Interviewer: A glycine sits in a loop between an arginine and a methionine, with no side chain to cover its backbone. It belongs to our target, FAD assembly factor SdhE from Rhodospirillales, which reads: MAESLDIRRKRLKLLSHQRGMLETSLLLRAFAERFLPDLNADGLDRYEAVVDALDNDLMDWIVGKTPPPAHIDPGIIEIIKNIRNET

The starting design, a 94-residue minibinder, reads: EKEELKKELLKVFKEVDAEFDEVFEELKKGGNEEDIKLFKEIKKYFTRQFKKIRKKIKEGGGKEDVEELKEEIRDLGKNFKKIIKEFRDYIKDD

Backbone model:
Amino acid sequence: MAESLDIRRKRLKLLSHQRGMLETSLLLRAFAERFLPDLNADGLDRYEAVVDALDNDLMDWIVGKTPPPAHIDPGIIEIIKNIRNET
Amino acid sequence: EKEELKKELLKVFKEVDAEFDEVFEELKKGGNEEDIKLFKEIKKYFTRQFKKIRKKIKEGGGKEDVEELKEEIRDLGKNFKKIIKEFRDYIKDD
């Protein structure tokens, strides 16, 4: 019944590539390409919470309008901010 | 209004759910078990996104919230139709 890590990575990759907002699509595609293959189960839990966020909420965290809630790993948000600054 | 937003959300949900059902029928005829499991998890994600928007409609208040919610409803439909298409392309390449 449990989802394998391989299936989980495939799912998160697909969900990272197609978002309703262009900027979140570009940021999550870049994160997934760079980090997703190497995340362990805990890292995948933390990333899945970010993928599960609605685009407007995610952008509010990235631009600093609101802090991420307790269930969102601020480390992943900082990585996404760094990706945004590179581009 | 909230009732109009709820009607539009349900309409989008039903449209996307029908597309999920179509692909599940295709997978049952010739798909492998891993692809079925993957697609089930994608549908669970869709249902969670639907529930989040429904909750926002119930709790929403101002005019700016209505316009944001309209965008989120439209994006739910457009985004998941594209995700389903990407999944079909994925299983063809396997």

How do they meet?

Designer: The binder's second helix lies along target Ile7, Arg11, Leu15 and Asp52, while its third reaches the loop around Gly20. All structures and binding outcomes here are computed predictions, not measurements. Each candidate is compared with the baseline, the best design so far.

Interviewer: What does p.Lys78Arg do to the binder?

Designer: Lys78, on the third helix, has no steady target contact. The substitution is predicted to be harmless but no help. Arginine only grazes target Gly20, probably too little to matter.

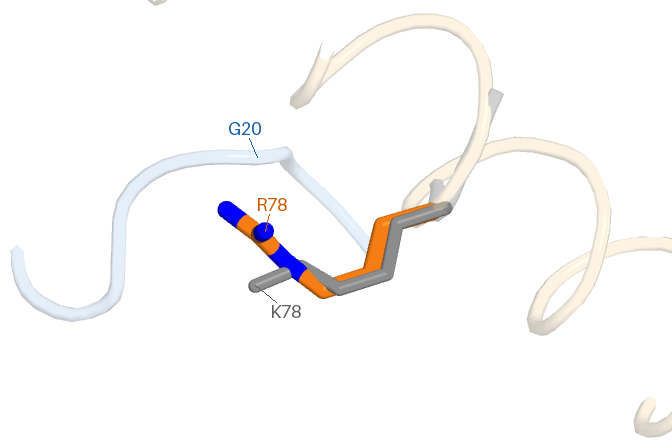
Binder p.Lys78Arg near target Gly20, with the old side chain gray, the new one orange and target residues blue. Throughout, dashed lines are the polar contacts of just the one model drawn; the text goes by what most predictions agree on, which may be fewer bonds.

Interviewer: And p.Leu38Ile?

Designer: Leu38, on the second helix, rests against target Ile7, Lys10 and Arg11. This candidate ranks about level. Isoleucine loses Lys10 but keeps the others, so either hydrophobic shape seems to serve.

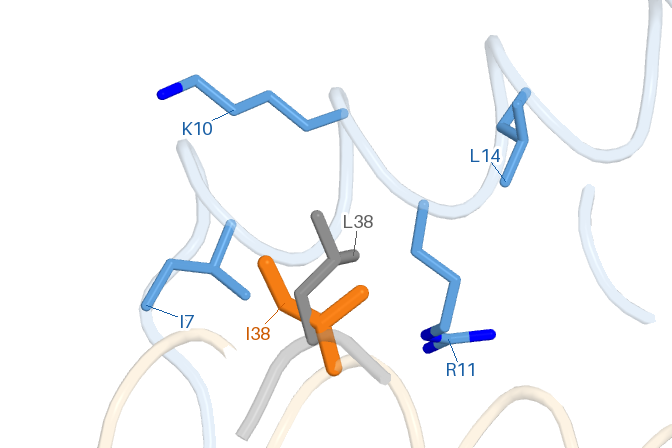
Binder p.Leu38Ile with target Ile7, Lys10, Arg11 and Leu14.

Interviewer: What about p.Glu41Met?

Designer: Glu41, a turn further along, touches target Arg11 and the like-charged Glu3. Predicted affinity falls sharply. No reliable complex emerges, so the cause is uncertain, but removing the charge is evidently not enough.

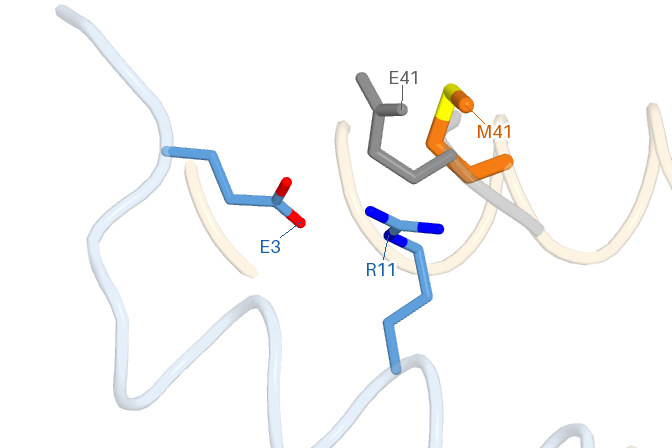
Binder p.Glu41Met with target Glu3 and Arg11.

Interviewer: Suppose we combine p.Tyr45Glu, p.Arg48Asn and p.Glu68Pro.

Designer: Tyr45 contacts target Leu15, Val51 and Asp52, hydrogen bonding to the Val51 backbone. Arg48 forms salt bridges with target Glu48 and Asp52, and third-helix Glu68 hydrogen bonds to target Asn56. The candidate underperforms badly in silico, with no trustworthy pose. Lost salt bridges, an acid near acids or a helix-breaking proline could each be responsible.

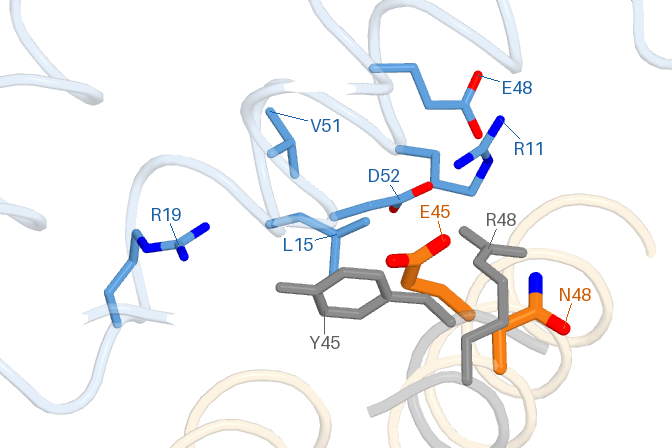
Binder p.Tyr45Glu and p.Arg48Asn with target Arg11, Leu15, Arg19, Glu48, Val51 and Asp52.

Interviewer: How does p.Lys52Arg fare?

Designer: Binder Lys52, on the second helix, pairs with target Asp52, hydrogen bonds to its backbone and leans on Leu54. Arginine is expected to reduce affinity greatly, and the binder cannot be placed with confidence. Since the charge is retained, the broader tip may be the trouble.

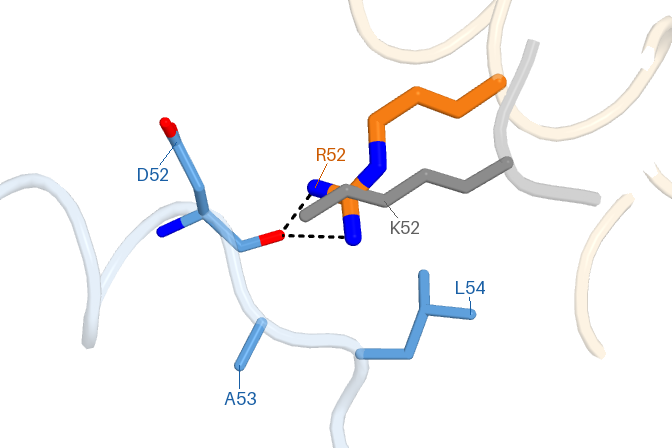
Binder p.Lys52Arg with target Asp52, Ala53 and Leu54.

Interviewer: And the same exchange elsewhere, p.Lys82Arg?

Designer: Lys82, on the third helix, lies against target Gln18. Predicted affinity hardly moves. Arginine adds hydrogen bonds to Gln18 and the Arg19 backbone, while binder Asn79 loses its packing against Gln18, so the changes may cancel.

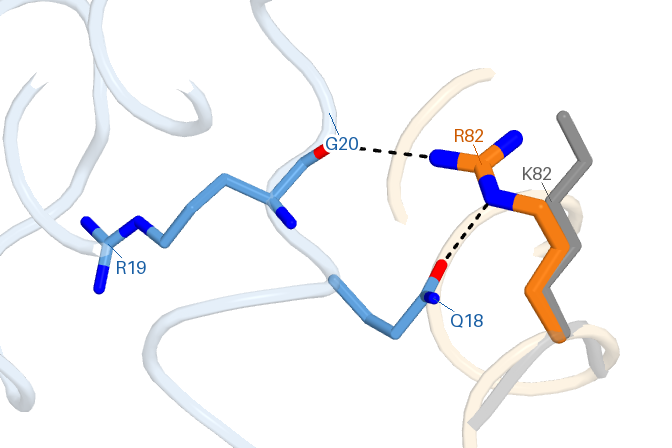
Binder p.Lys82Arg with target Gln18, Arg19 and Gly20.

Interviewer: What of p.Glu34Ala, p.Tyr45Ile and p.Glu86Ser together?

Designer: Glu34, on the second helix, brushes target Ile7, and Glu86, on the third, skims target Leu14, His17 and Gln18. Tyr45 still spans target Leu15, Val51 and Asp52. The trio ranks far worse and yields no dependable complex. Tyr45 had most to lose, but its effect isn't isolated.

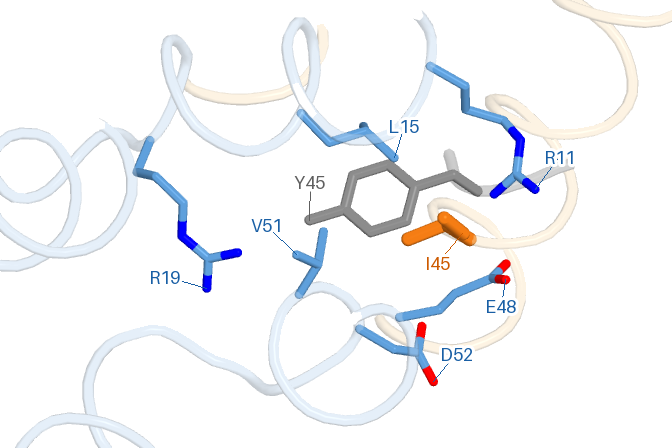
Binder p.Tyr45Ile with target Arg11, Leu15, Arg19, Glu48, Val51 and Asp52.

Interviewer: What happens with p.Glu41Gly?

Designer: This removes the glutamate lying against target Glu3 and Arg11. Predicted affinity rises substantially, making this the new baseline. Glycine scarcely reaches Arg11, and binder Asn79 now meets target Gly20. Given the methionine result, I infer that shedding bulk matters, perhaps along with relieving repulsion from Glu3.

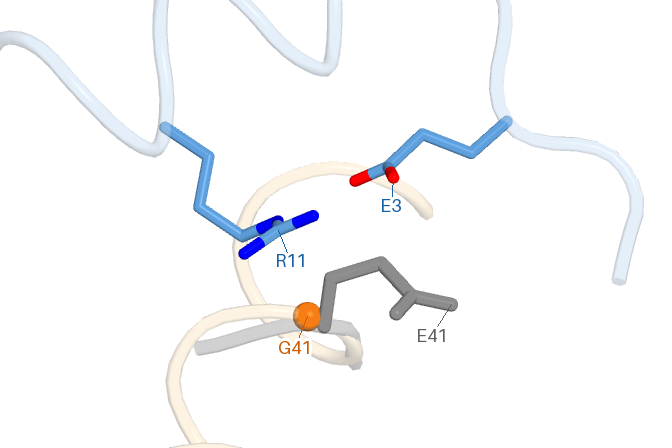
Binder p.Glu41Gly with target Glu3 and Arg11.

Interviewer: On that baseline, what about p.Leu38Ile, p.Tyr45Thr and p.Asn79Gln?

Designer: Leu38 covers target Ile7, Lys10 and Arg11, Tyr45 keeps its contacts with target Leu15, Val51 and Asp52, and third-helix Asn79 touches target Arg19 and Gly20. The combination is predicted to be very harmful. Without a credible pose, I can't assign the loss to any one substitution.

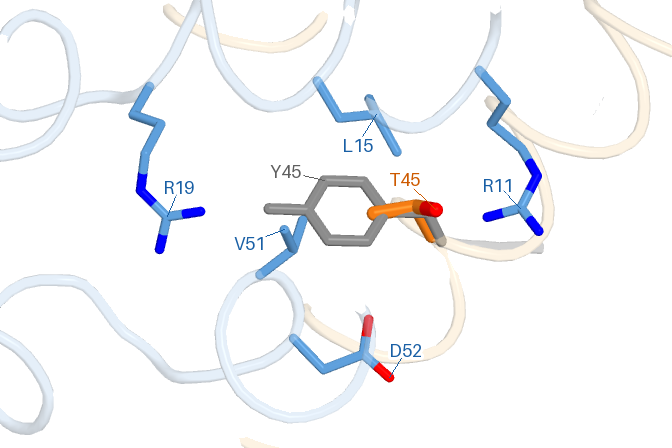
Binder p.Tyr45Thr, laid onto the earlier design's pose, with target Arg11, Leu15, Arg19, Val51 and Asp52.

Interviewer: And p.Glu34Leu, p.Glu68Asp and p.Glu86Met?

Designer: Glu34 sits against target Ile7, Glu68 touches target Asn56 near Asp57, and Glu86 just reaches target Gln18. In silico, this candidate underperforms by a wide margin. Leu34 keeps Ile7 and Met86 settles against Gln18, but Asp68 loses steady contact and binder Lys37 leaves Ile7. Those losses may contribute, though they hardly explain so large a drop.

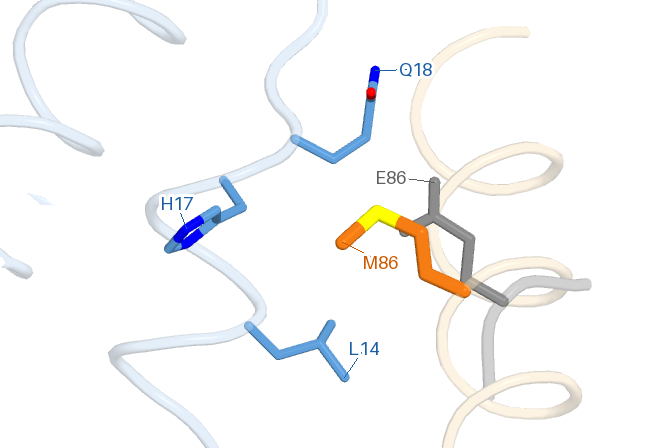
Binder p.Glu86Met with target Leu14, His17 and Gln18.

Interviewer: What does p.Lys37Ile do?

Designer: Lys37, on the second helix, touches only target Ile7. The substitution is expected to enhance affinity and joins the baseline. Isoleucine contacts target Met1 and Glu3 as well as Ile7, plausibly giving the target's N-terminus a better hydrophobic surface to rest on.

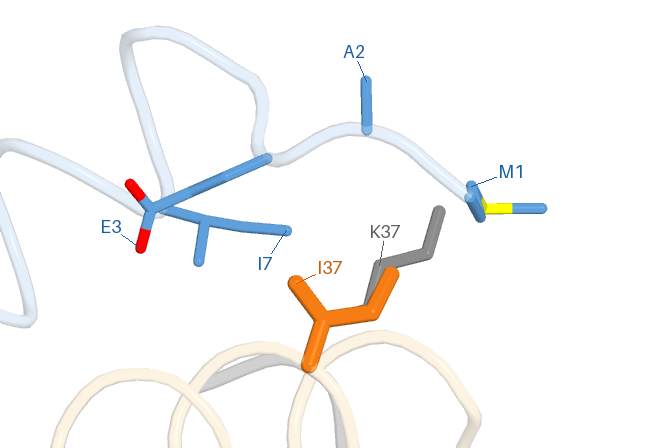
Binder p.Lys37Ile with target Met1, Ala2, Glu3 and Ile7.

Interviewer: And p.Asn79Gln alone?

Designer: Asn79 now hydrogen bonds to the backbone of target Gln18 and Arg19, and touches Arg19 and Gly20. The ranking is essentially unchanged. Glutamine keeps the Gln18 bond and lies against Gln18 and Arg19, apparently an even trade between amides.

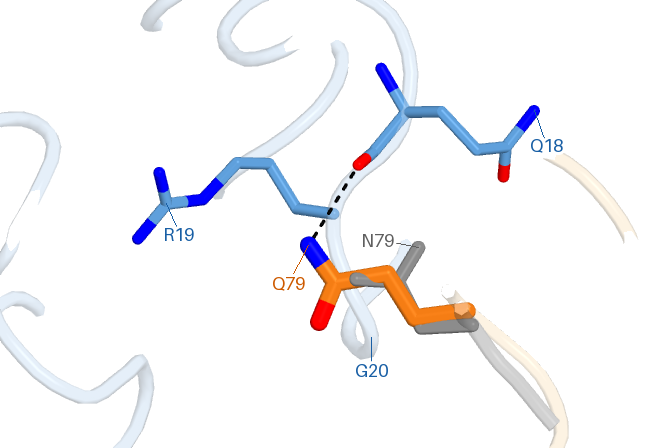
Binder p.Asn79Gln with target Gln18, Arg19 and Gly20.

Interviewer: With Ile37 in place, how do p.Leu38Ile, p.Tyr45Thr and p.Asn79Gln fare together?

Designer: Leu38 still meets target Ile7, Lys10 and Arg11, Tyr45 meets target Leu15, Val51 and Asp52, and Asn79 holds the loop backbone. This time the trio outperforms the baseline in silico, and all three carry forward. Ile38 keeps leucine's contacts, Thr45 retains only Leu15, and Gln79 rests on Arg19. Binder Gln49 now bonds to the Val51 backbone, binder Ile42 reaches Leu15, and binder Glu34 pairs with Lys10. The smaller threonine may let its neighbors approach, though no substitution earns sole credit. Only Ile37 distinguishes this from the earlier attempt, so context matters.

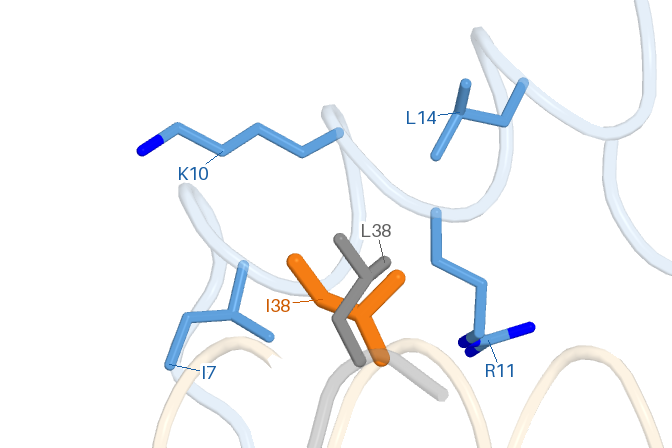
Binder p.Leu38Ile with target Ile7, Lys10, Arg11 and Leu14.

Interviewer: What about p.Glu86Gln?

Designer: Glu86 now touches target Leu14 and hydrogen bonds to His17 and Gln18. The substitution is predicted to be neutral. Glutamine merely brushes Gln18, which suggests those bonds contribute little.

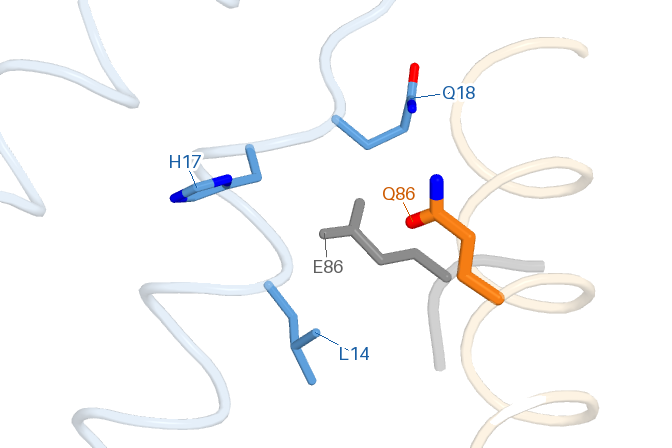
Binder p.Glu86Gln with target Leu14, His17 and Gln18.

Interviewer: And p.Ile42Ser, p.Lys78Arg and p.Phe80Trp?

Designer: Ile42, on the second helix, covers target Leu14 and Leu15. On the third, Lys78 now bonds to the backbone of target Gly20, and Phe80 touches target Leu15. Predicted affinity holds steady, so the baseline stands. Serine makes only glancing contact, while arginine keeps the bond and tryptophan keeps Leu15. A new hydrogen bond from binder Thr45 to target Asp52 may offset the lost packing.

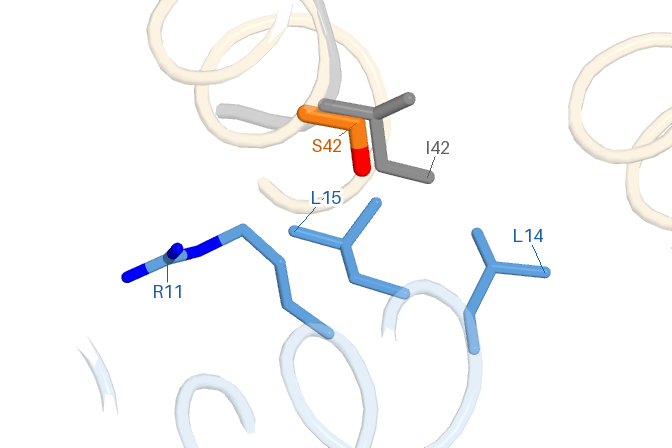
Binder p.Ile42Ser with target Arg11, Leu14 and Leu15.

Interviewer: How about p.Glu72Ile?

Designer: Glu72, on the third helix, touches target Asn56 near the like-charged Asp57. The candidate ranks no better or worse. Isoleucine keeps Asn56 and removes that repulsion, but binder Glu64 now approaches Asp57, perhaps cancelling the benefit.

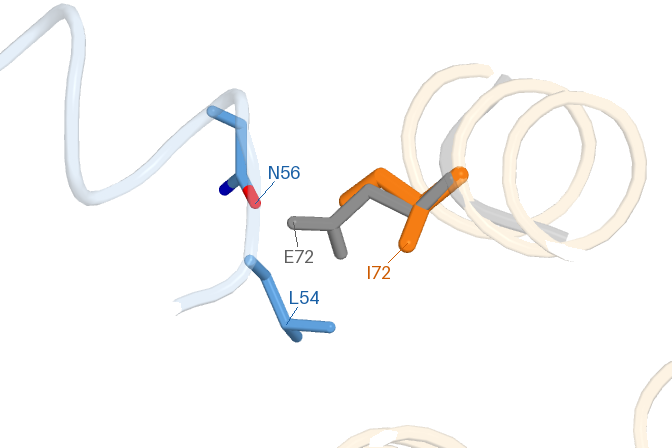
Binder p.Glu72Ile with target Leu54 and Asn56.

Interviewer: And p.Glu86Lys?

Designer: That reverses the charge of the residue contacting target Leu14, His17 and Gln18. It is predicted to be harmless, without any gain. Lysine bonds to Gln18 but sits near the positive target Arg29. As with glutamine, charge here seems to matter little.

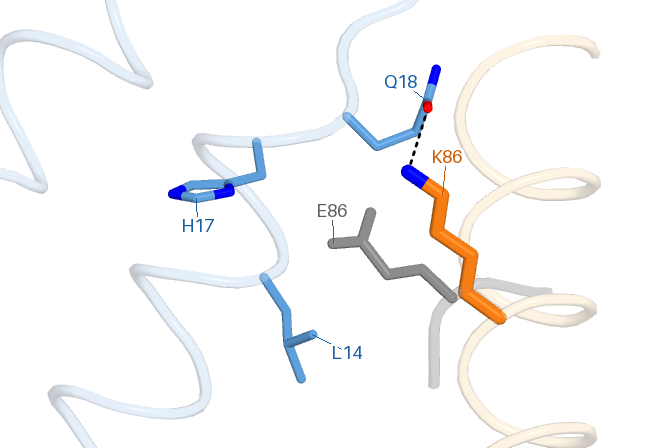
Binder p.Glu86Lys with target Leu14, His17 and Gln18.

Interviewer: Which design comes out best?

Designer: The one carrying p.Lys37Ile, p.Leu38Ile, p.Glu41Gly, p.Tyr45Thr and p.Asn79Gln. It ranks far better than the start, with a confidently predicted interface, and reads: EKEELKKELLKVFKEVDAEFDEVFEELKKGGNEEDIIIFKGIKKTFTRQFKKIRKKIKEGGGKEDVEELKEEIRDLGKQFKKIIKEFRDYIKDD

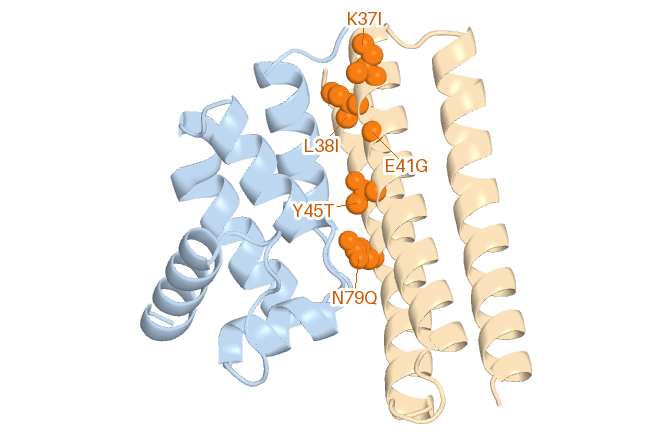
The whole final complex, with the target pale blue, the binder pale orange and side chains that differ from the start as orange spheres.

Interviewer: So what does this target want from a binder?

Designer: The predictions favor hydrophobic side chains at binder positions 37 and 38, against the target's N-terminus and Ile7, and glycine at 41, beside target Arg11. Binder Ile42, Phe80 and Ile83 cover target Leu15, though serine at 42 is tolerated alongside other changes. Binder Arg48 and Lys56 supply positive charge for target Glu48, Asp52 and Asp57, while binder Gln49 and Lys52 bond to the backbone around target Asp52 and flank Leu54. Along the Gly20 loop, polar residues suit binder positions 78, 79, 82 and 86, with some latitude.

The predictions argue against methionine or glutamate at 41 and arginine at 52. They also suggest caution in replacing Tyr45: every combination doing so ranks far worse, except the one with threonine there and Ile37 already present.